# Reading the interface between a minibinder and an ATP-binding protein

The starting design is a 93-residue minibinder that rests against an ATP-binding protein with its first and third helices and the loop leading into helix 3.

Target sequence: MTLKIINSEERVKLVTGVKIVIFGPYGIGKTSLLKTLNEPTLCLDFEAGLLAVQEWKGDSISLRTWNQARDIACLIGGPNPALKSDSAYSQRHYEHVSSKYNELLPELSKYRCIFIDSITVASRLCLLWAKMQPEAFSERNGKQDMRAAYGLLAQEMMAWLNQFQHIPNKDIVTVGTLGQYLDDFNRPTWLPQCEGAKTASEIPGIVDEVISMVAIKKEDGTEKRSFVCHTINNWGYPAKDRSGSLDMVEEPHLGQLLTKIKTKALSTSTQFTAHN

Starting design: MSSKELIDELIKLLDESAKILLFVSEKRDNPSKEERKEILEILKKEYEKLEEMERKLKKVDPDDPFYDDWYRKRLGKYIKIFRILVKYYEERQ

Structure prediction before any mutation:
Amino acid sequence: MTLKIINSEERVKLVTGVKIVIFGPYGIGKTSLLKTLNEPTLCLDFEAGLLAVQEWKGDSISLRTWNQARDIACLIGGPNPALKSDSAYSQRHYEHVSSKYNELLPELSKYRCIFIDSITVASRLCLLWAKMQPEAFSERNGKQDMRAAYGLLAQEMMAWLNQFQHIPNKDIVTVGTLGQYLDDFNRPTWLPQCEGAKTASEIPGIVDEVISMVAIKKEDGTEKRSFVCHTINNWGYPAKDRSGSLDMVEEPHLGQLLTKIKTKALSTSTQFTAHN
Amino acid sequence: MSSKELIDELIKLLDESAKILLFVSEKRDNPSKEERKEILEILKKEYEKLEEMERKLKKVDPDDPFYDDWYRKRLGKYIKIFRILVKYYEERQ
Repeated sequence: MTLKIINSEERVKLVTGVKIVIFGPYGIGKTSLLKTLNEPTLCLDFEAGLLAVQEWKGDSISLRTWNQARDIACLIGGPNPALKSDSAYSQRHYEHVSSKYNELLPELSKYRCIFIDSITVASRLCLLWAKMQPEAFSERNGKQDMRAAYGLLAQEMMAWLNQFQHIPNKDIVTVGTLGQYLDDFNRPTWLPQCEGAKTASEIPGIVDEVISMVAIKKEDGTEKRSFVCHTINNWGYPAKDRSGSLDMVEEPHLGQLLTKIKTKALSTSTQFTAHN
Repeated sequence: MSSKELIDELIKLLDESAKILLFVSEKRDNPSKEERKEILEILKKEYEKLEEMERKLKKVDPDDPFYDDWYRKRLGKYIKIFRILVKYYEERQ
């Protein structure tokens, strides 16, 4: 057992890091956001796009398979001892990846931020993996069963995202592609491009911040890249600010954004302590 | 062979088996007699590899840190589907 009541002072000391997903259209410069981070950062590079940020001095790991994505999430996030030994992210899985990647383990503590570039490509790797699993083939005739494949995709992606969500000491910044779709009335609608409708629909409920990085027309007729941070906004872009600290439009700068979120949380806690 | 090398071999085998399942699934619409024979031989050869891997894994100490219950569970699922498909194609020769 370890049920604990945590008071407000203890809760400030247990700050777990901010979990953000940023969606933007292809070519808006999502990978360049790495250059705006102030803390030691590890990039989980699914895109192979770090050419755009050659001057960036942080570290990266290239990920080309879903097995690698699962293993690195286990290594960074640690074990969940409540899981059965044959489940991803179990104690046994962690012991395995810790042994396999023992050279990496001591280096992971230095990173304060994990940057996932991108959930769009990560989900494509997961779907490729899911389509090739025994569950995705009919035991009756061997034909591929895409409903089963998408079910497995949803299960794997949700577990993977939750693994990062619960990391106690790191900011997690995930980027992905924003797509434009037509609704039943041929009106444009903006949605994340991520394999699996269930995964895409559940992301906002998992993370602290949902942000759209888009070009916004200014009064002088020019366009400026901006973060859209409020659920109700002028453009219909997906957004959510759990912290309550962000303006509807913010500069596309992760260091400033994270500082603003963290500074508000600390000030609120201090005011509580001072009044008690 | 070390336990680490054995688990790496297992992962590679499961990737190979997955590619075979996809290949077979793409060929199931009215395969010729020659195609059915080719598919059966491919399935049989892979099934033998999967069973051999299961036997090798039985010899690994369960407390070995490279012992991975997740991949053993996956291996079992591959053995099951390959067994079913081998029987399916044997009955249709």

Helix 1 lies over the target's M132, F137 and K143, while the binder's loop meets the target helix carrying R92, H96 and S99. Helix 3 runs from the target's S85 and D86 along its loop from Q133 to N141.

All structures and binding changes here come from a computational model, and none is measured. Each variant is built on and compared with the current lead, the best design so far, which is initially the starting design. Replacements always refer to the binder.

## Helices 1 and 3 and the loop before helix 3

Can the L22->Q variant out-bind the current lead?

Result: No, the prediction is roughly a tie, and the lead stays. L22, on helix 1, only grazes the target's F137 and Q144, and glutamine similarly grazes M132 and F137. So peripheral a position seems able to accept a polar side chain.

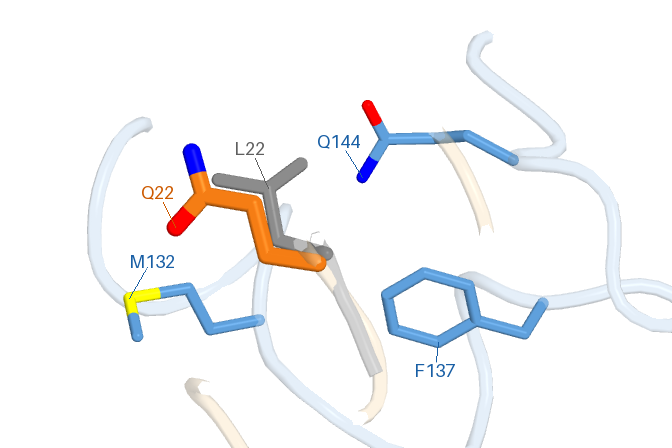
L22->Q beside the target's M132, F137 and Q144, with the old side chain gray, the new one orange and target residues blue. Here and below, any dashes link polar atoms that lie close in one sampled model; the text follows the consensus of the predictions, so the two can differ.

Does I81->T hurt binding?

Result: Yes, predicted binding suffers, so isoleucine stays. From helix 3, I81 packs against the target's P134 and E139, whereas threonine keeps only P134. The smaller, more polar side chain probably covers this stretch of loop less well.

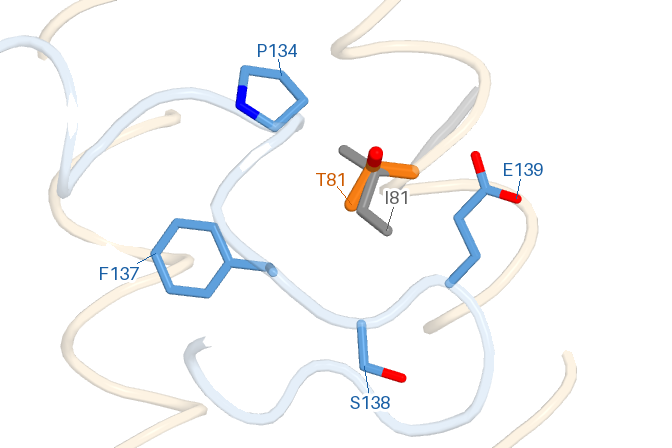
I81->T with the target's P134, F137, S138 and E139.

What happens to binding with A18->W and P65->L together?

Result: It is predicted to go down, and neither is kept. On helix 1, tryptophan rests on the target's M132 just as alanine does. In the loop, leucine swaps proline's faint contacts with the target's E95, H96 and S99 for a faint one with R92.

The binder's S25 gains hydrogen bonds to the target's K143 and Q144, but its F66 leaves S99 and its I81 leaves P134. Either the added bulk or the loss of proline's rigidity could be responsible.

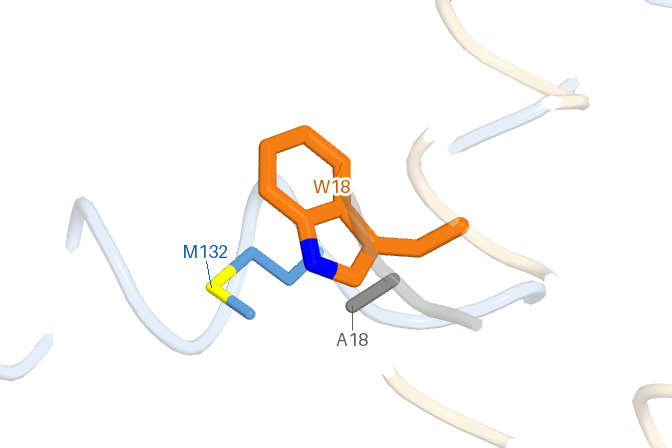
A18->W against the target's M132.

Could R74->G cost the binder some of its grip?

Result: Yes, the modelled grip loosens, and the variant is set aside. R74, on helix 3, hydrogen-bonds to the target's Q133 and forms a salt bridge with E135. Glycine makes no lasting contact and may also destabilize the helix. Nearby, the binder's D69 and W70 lose their packing on the target's S85 and W129, respectively.

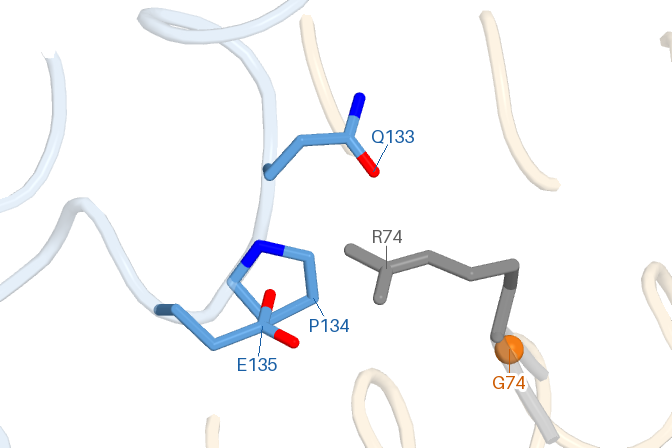
R74->G near the target's Q133, P134 and E135.

Is E9->K with F66->L a better binder, a worse one or equivalent?

Result: About equivalent by prediction, so the lead stands. Position 9, on helix 1, stays clear of the target with either charge. In the loop, leucine preserves phenylalanine's packing on the target's S99 and adds a backbone hydrogen bond to H96. An aromatic ring appears dispensable here.

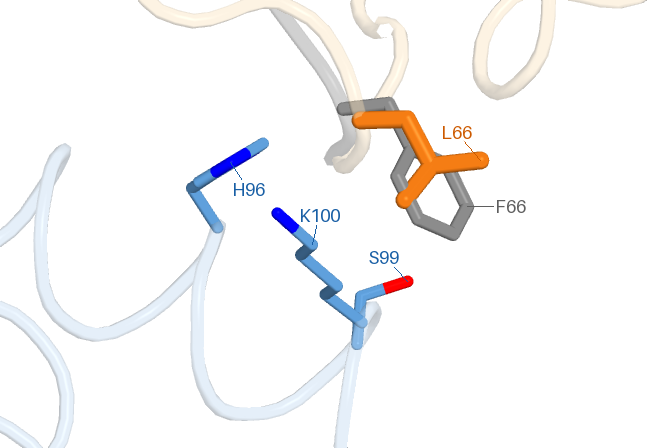
F66->L beside the target's H96, S99 and K100.

## Helix 1 and the target's F137

Can the L21->K variant out-bind the current lead?

Result: No, it is predicted to fall far short and is dropped. Both side chains pack on the target's F137, so contacts alone do not explain the gap. Leucine offers the ring a branched hydrocarbon surface, while lysine likely pays for bringing a charge into a nonpolar patch.

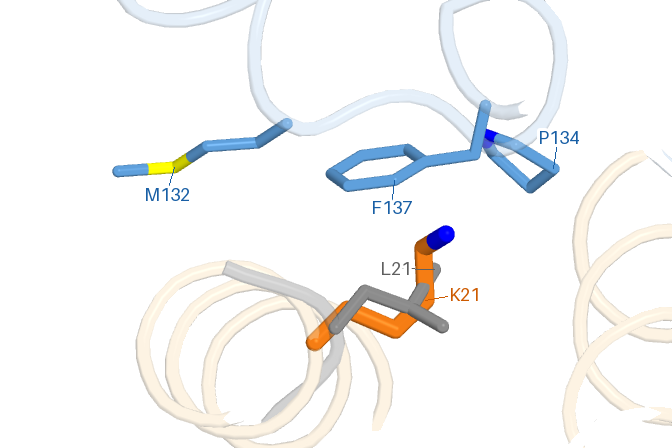
L21->K with the target's M132, P134 and F137.

Does L21->K paired with D68->H hurt binding?

Result: Yes, the modelled loss is large, and the lead is unchanged. Lysine again lies on the target's F137, and histidine gives up the packing that the loop's D68 has with the target's H96.

The binder shifts, bringing its D64 onto the target's H96 and its P65 onto R92. Its S25, P62 and F66 lose contacts with F137, R92 and S99, respectively. Since L21->K fares very poorly alone, histidine's own effect is unclear.

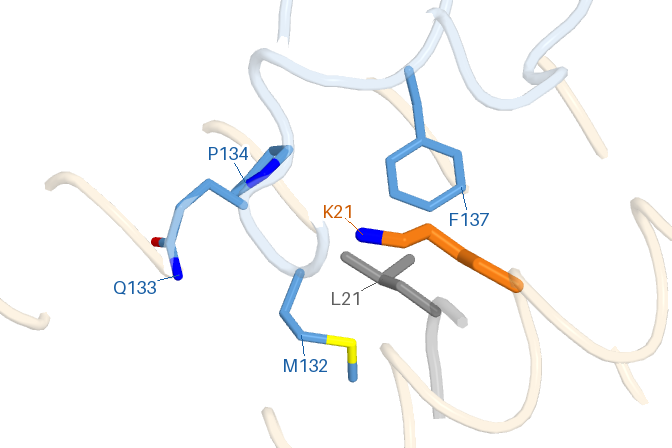
L21->K, from the variant also carrying D68->H, near the target's M132, Q133, P134 and F137.

What happens to binding with L21->M and S25->M?

Result: The model expects it to fall, so neither carries forward. Both positions still pack on the target's F137, but M25 touches Q144 where serine touches K143. The binder's D29 loses its salt bridge to K143, although its Y67 gains packing on the target's R92. That broken charge pair may matter, as may methionine's flexibility, but the replacements cannot be judged separately.

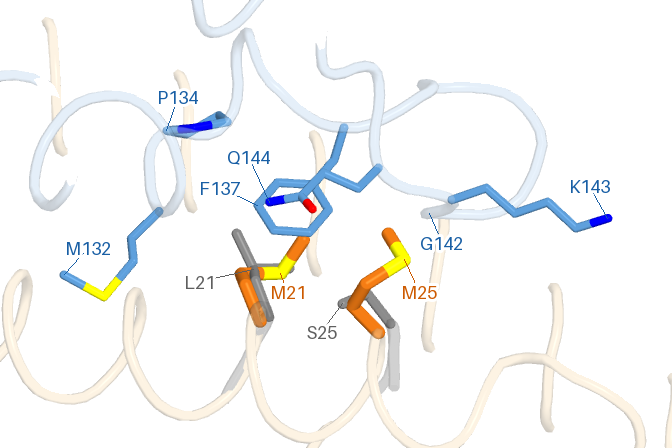
L21->M and S25->M among the target's M132, P134, F137, G142, K143 and Q144.

## Helix 3 and the loop leading into it

Could D63->L with Y78->D cost the binder some of its grip?

Result: Yes, the predicted grip loosens greatly, and the pair is discarded. In the loop, D63 only brushes the target's R92, and leucine makes no lasting contact. On helix 3, Y78 packs on the target's P134 and hydrogen-bonds to Q133 and the backbone of M132, while aspartate scarcely reaches P134.

The binder also shifts, rearranging its loop contacts and pulling its S25 off the target's F137. Trading a ring for a short, charged group is a plausible cause, though this variant does not isolate it.

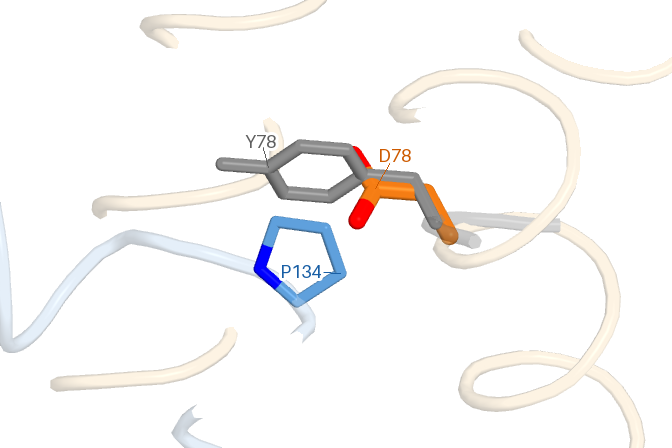
Y78->D beside the target's P134, with the old binder laid onto the new pose.

Is R74->H a better binder, a worse one or equivalent?

Result: A worse binder by prediction, so arginine remains. Histidine merely skims the target's W129 and Q133, losing the hydrogen bond to Q133 and the salt bridge to E135. The binder's W70 trades the target's W129 for A88, and its Y67 gains R92. Shorter and mostly uncharged, histidine seems a poor substitute.

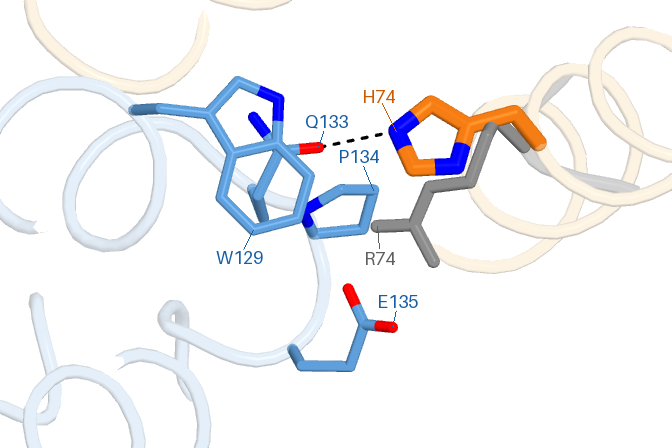
R74->H with the target's W129, Q133, P134 and E135.

Can the R74->M variant out-bind the current lead?

Result: No, its computed binding falls far short, and it is not kept. Methionine is long but uncharged, and only grazes the target's Q133 and E135. The binder's I81 also loses its packing on P134. Every replacement tried at 74 removes arginine's polar bonds, which suggests they matter, though the contacts do not clearly explain why methionine fares worst.

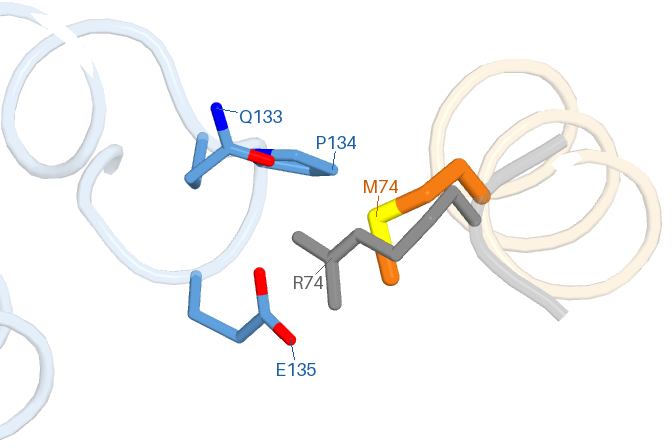
R74->M near the target's Q133, P134 and E135.

Does K80->L hurt binding?

Result: No, predicted binding is essentially unchanged, and the lead holds. Lysine's salt bridge from helix 3 to the target's E139 gives way to a glancing contact, while the binder's D69 gains packing on the target's R92. This bridge may be exposed to water, where charge pairs often contribute little.

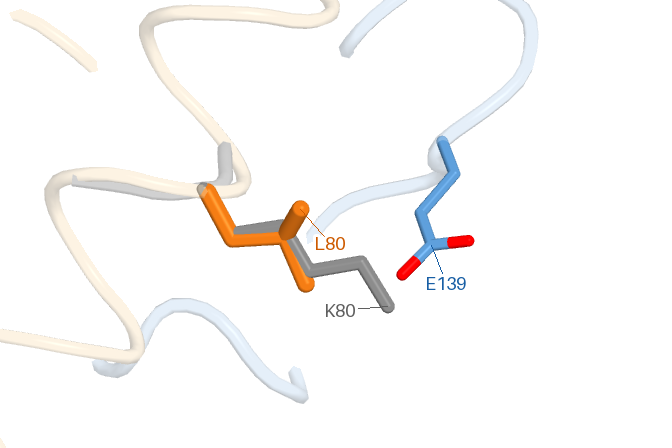
K80->L beside the target's E139.

What happens to binding in the Y78->F variant?

Result: It is predicted to go up, and this variant becomes the current lead. Phenylalanine keeps the packing on the target's P134 but lacks tyrosine's hydrogen bonds to M132 and Q133. The binder's W70 also gains the target's A88. The ring appears to be what counts, and the hydroxyl's bonds may not repay the cost of removing it from water.

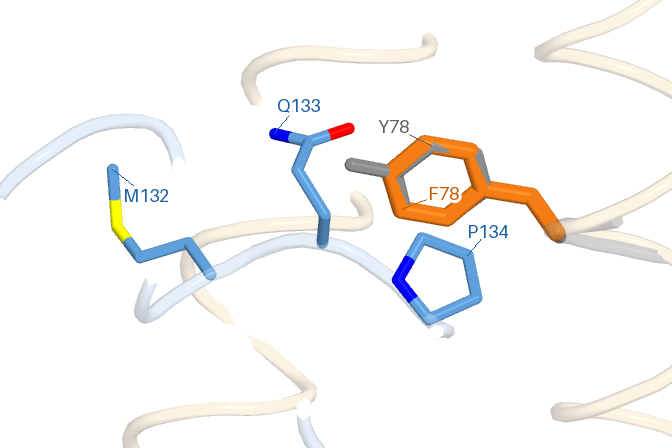
Y78->F with the target's M132, Q133 and P134.

Could D68->S with W70->F cost the binder some of its grip?

Result: No, the modelled grip tightens, and both join Y78->F in the current lead. Serine keeps the loop's packing on the target's H96. On helix 3, phenylalanine retains the target's R70 and A88 but gives up tryptophan's contacts with S87 and W129. The binder's S25 also leaves the target's Q144, and its D64 loses a backbone hydrogen bond to R92.

These losses do not explain the gain. A smaller ring may fit more easily, or removing a charge may help, but neither replacement is tested alone.

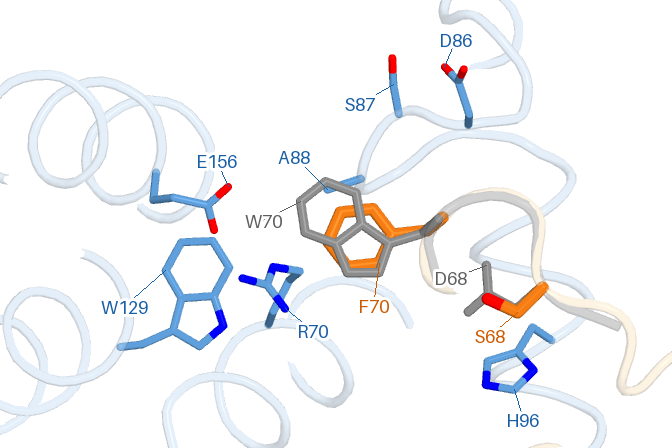
D68->S and W70->F among the target's R70, D86, S87, A88, H96 and W129.

## What the target asks of a binder

The best design carries D68->S, W70->F and Y78->F. It is predicted to bind far better than the start, with a confidently modelled interface.

Final design: MSSKELIDELIKLLDESAKILLFVSEKRDNPSKEERKEILEILKKEYEKLEEMERKLKKVDPDDPFYSDFYRKRLGKFIKIFRILVKYYEERQ

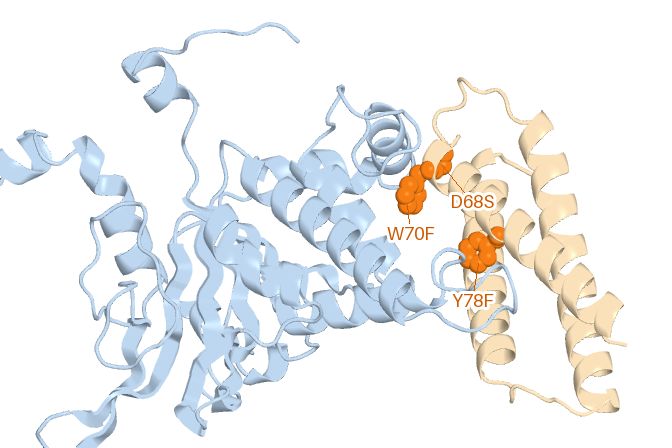
The final complex, with the target pale blue, the binder pale orange and side chains that differ from the start as orange spheres.

The predictions favor nonpolar side chains on the target's P134 and F137: the binder's F78 and I81 on the proline, and L21 on the phenylalanine. Beside them, they favor arginine at binder position 74, reaching the target's Q133 and E135. Serine at 68 and phenylalanine at 70 are favored as a pair.

The binder's D29, K73 and K77 retain salt bridges to the target's K143, D86 and E135, though none is replaced in any variant. Binder positions 9, 22, 66 and 80 appear tolerant of the replacements tried.

The predictions argue against lysine at 21, threonine at 81 and giving up arginine at 74. They also disfavor the pairs W18 with L65, M21 with M25, and L63 with D78. Overall, this target seems to reward well-fitted nonpolar packing around a well-placed arginine more than sheer bulk or additional hydrogen bonds.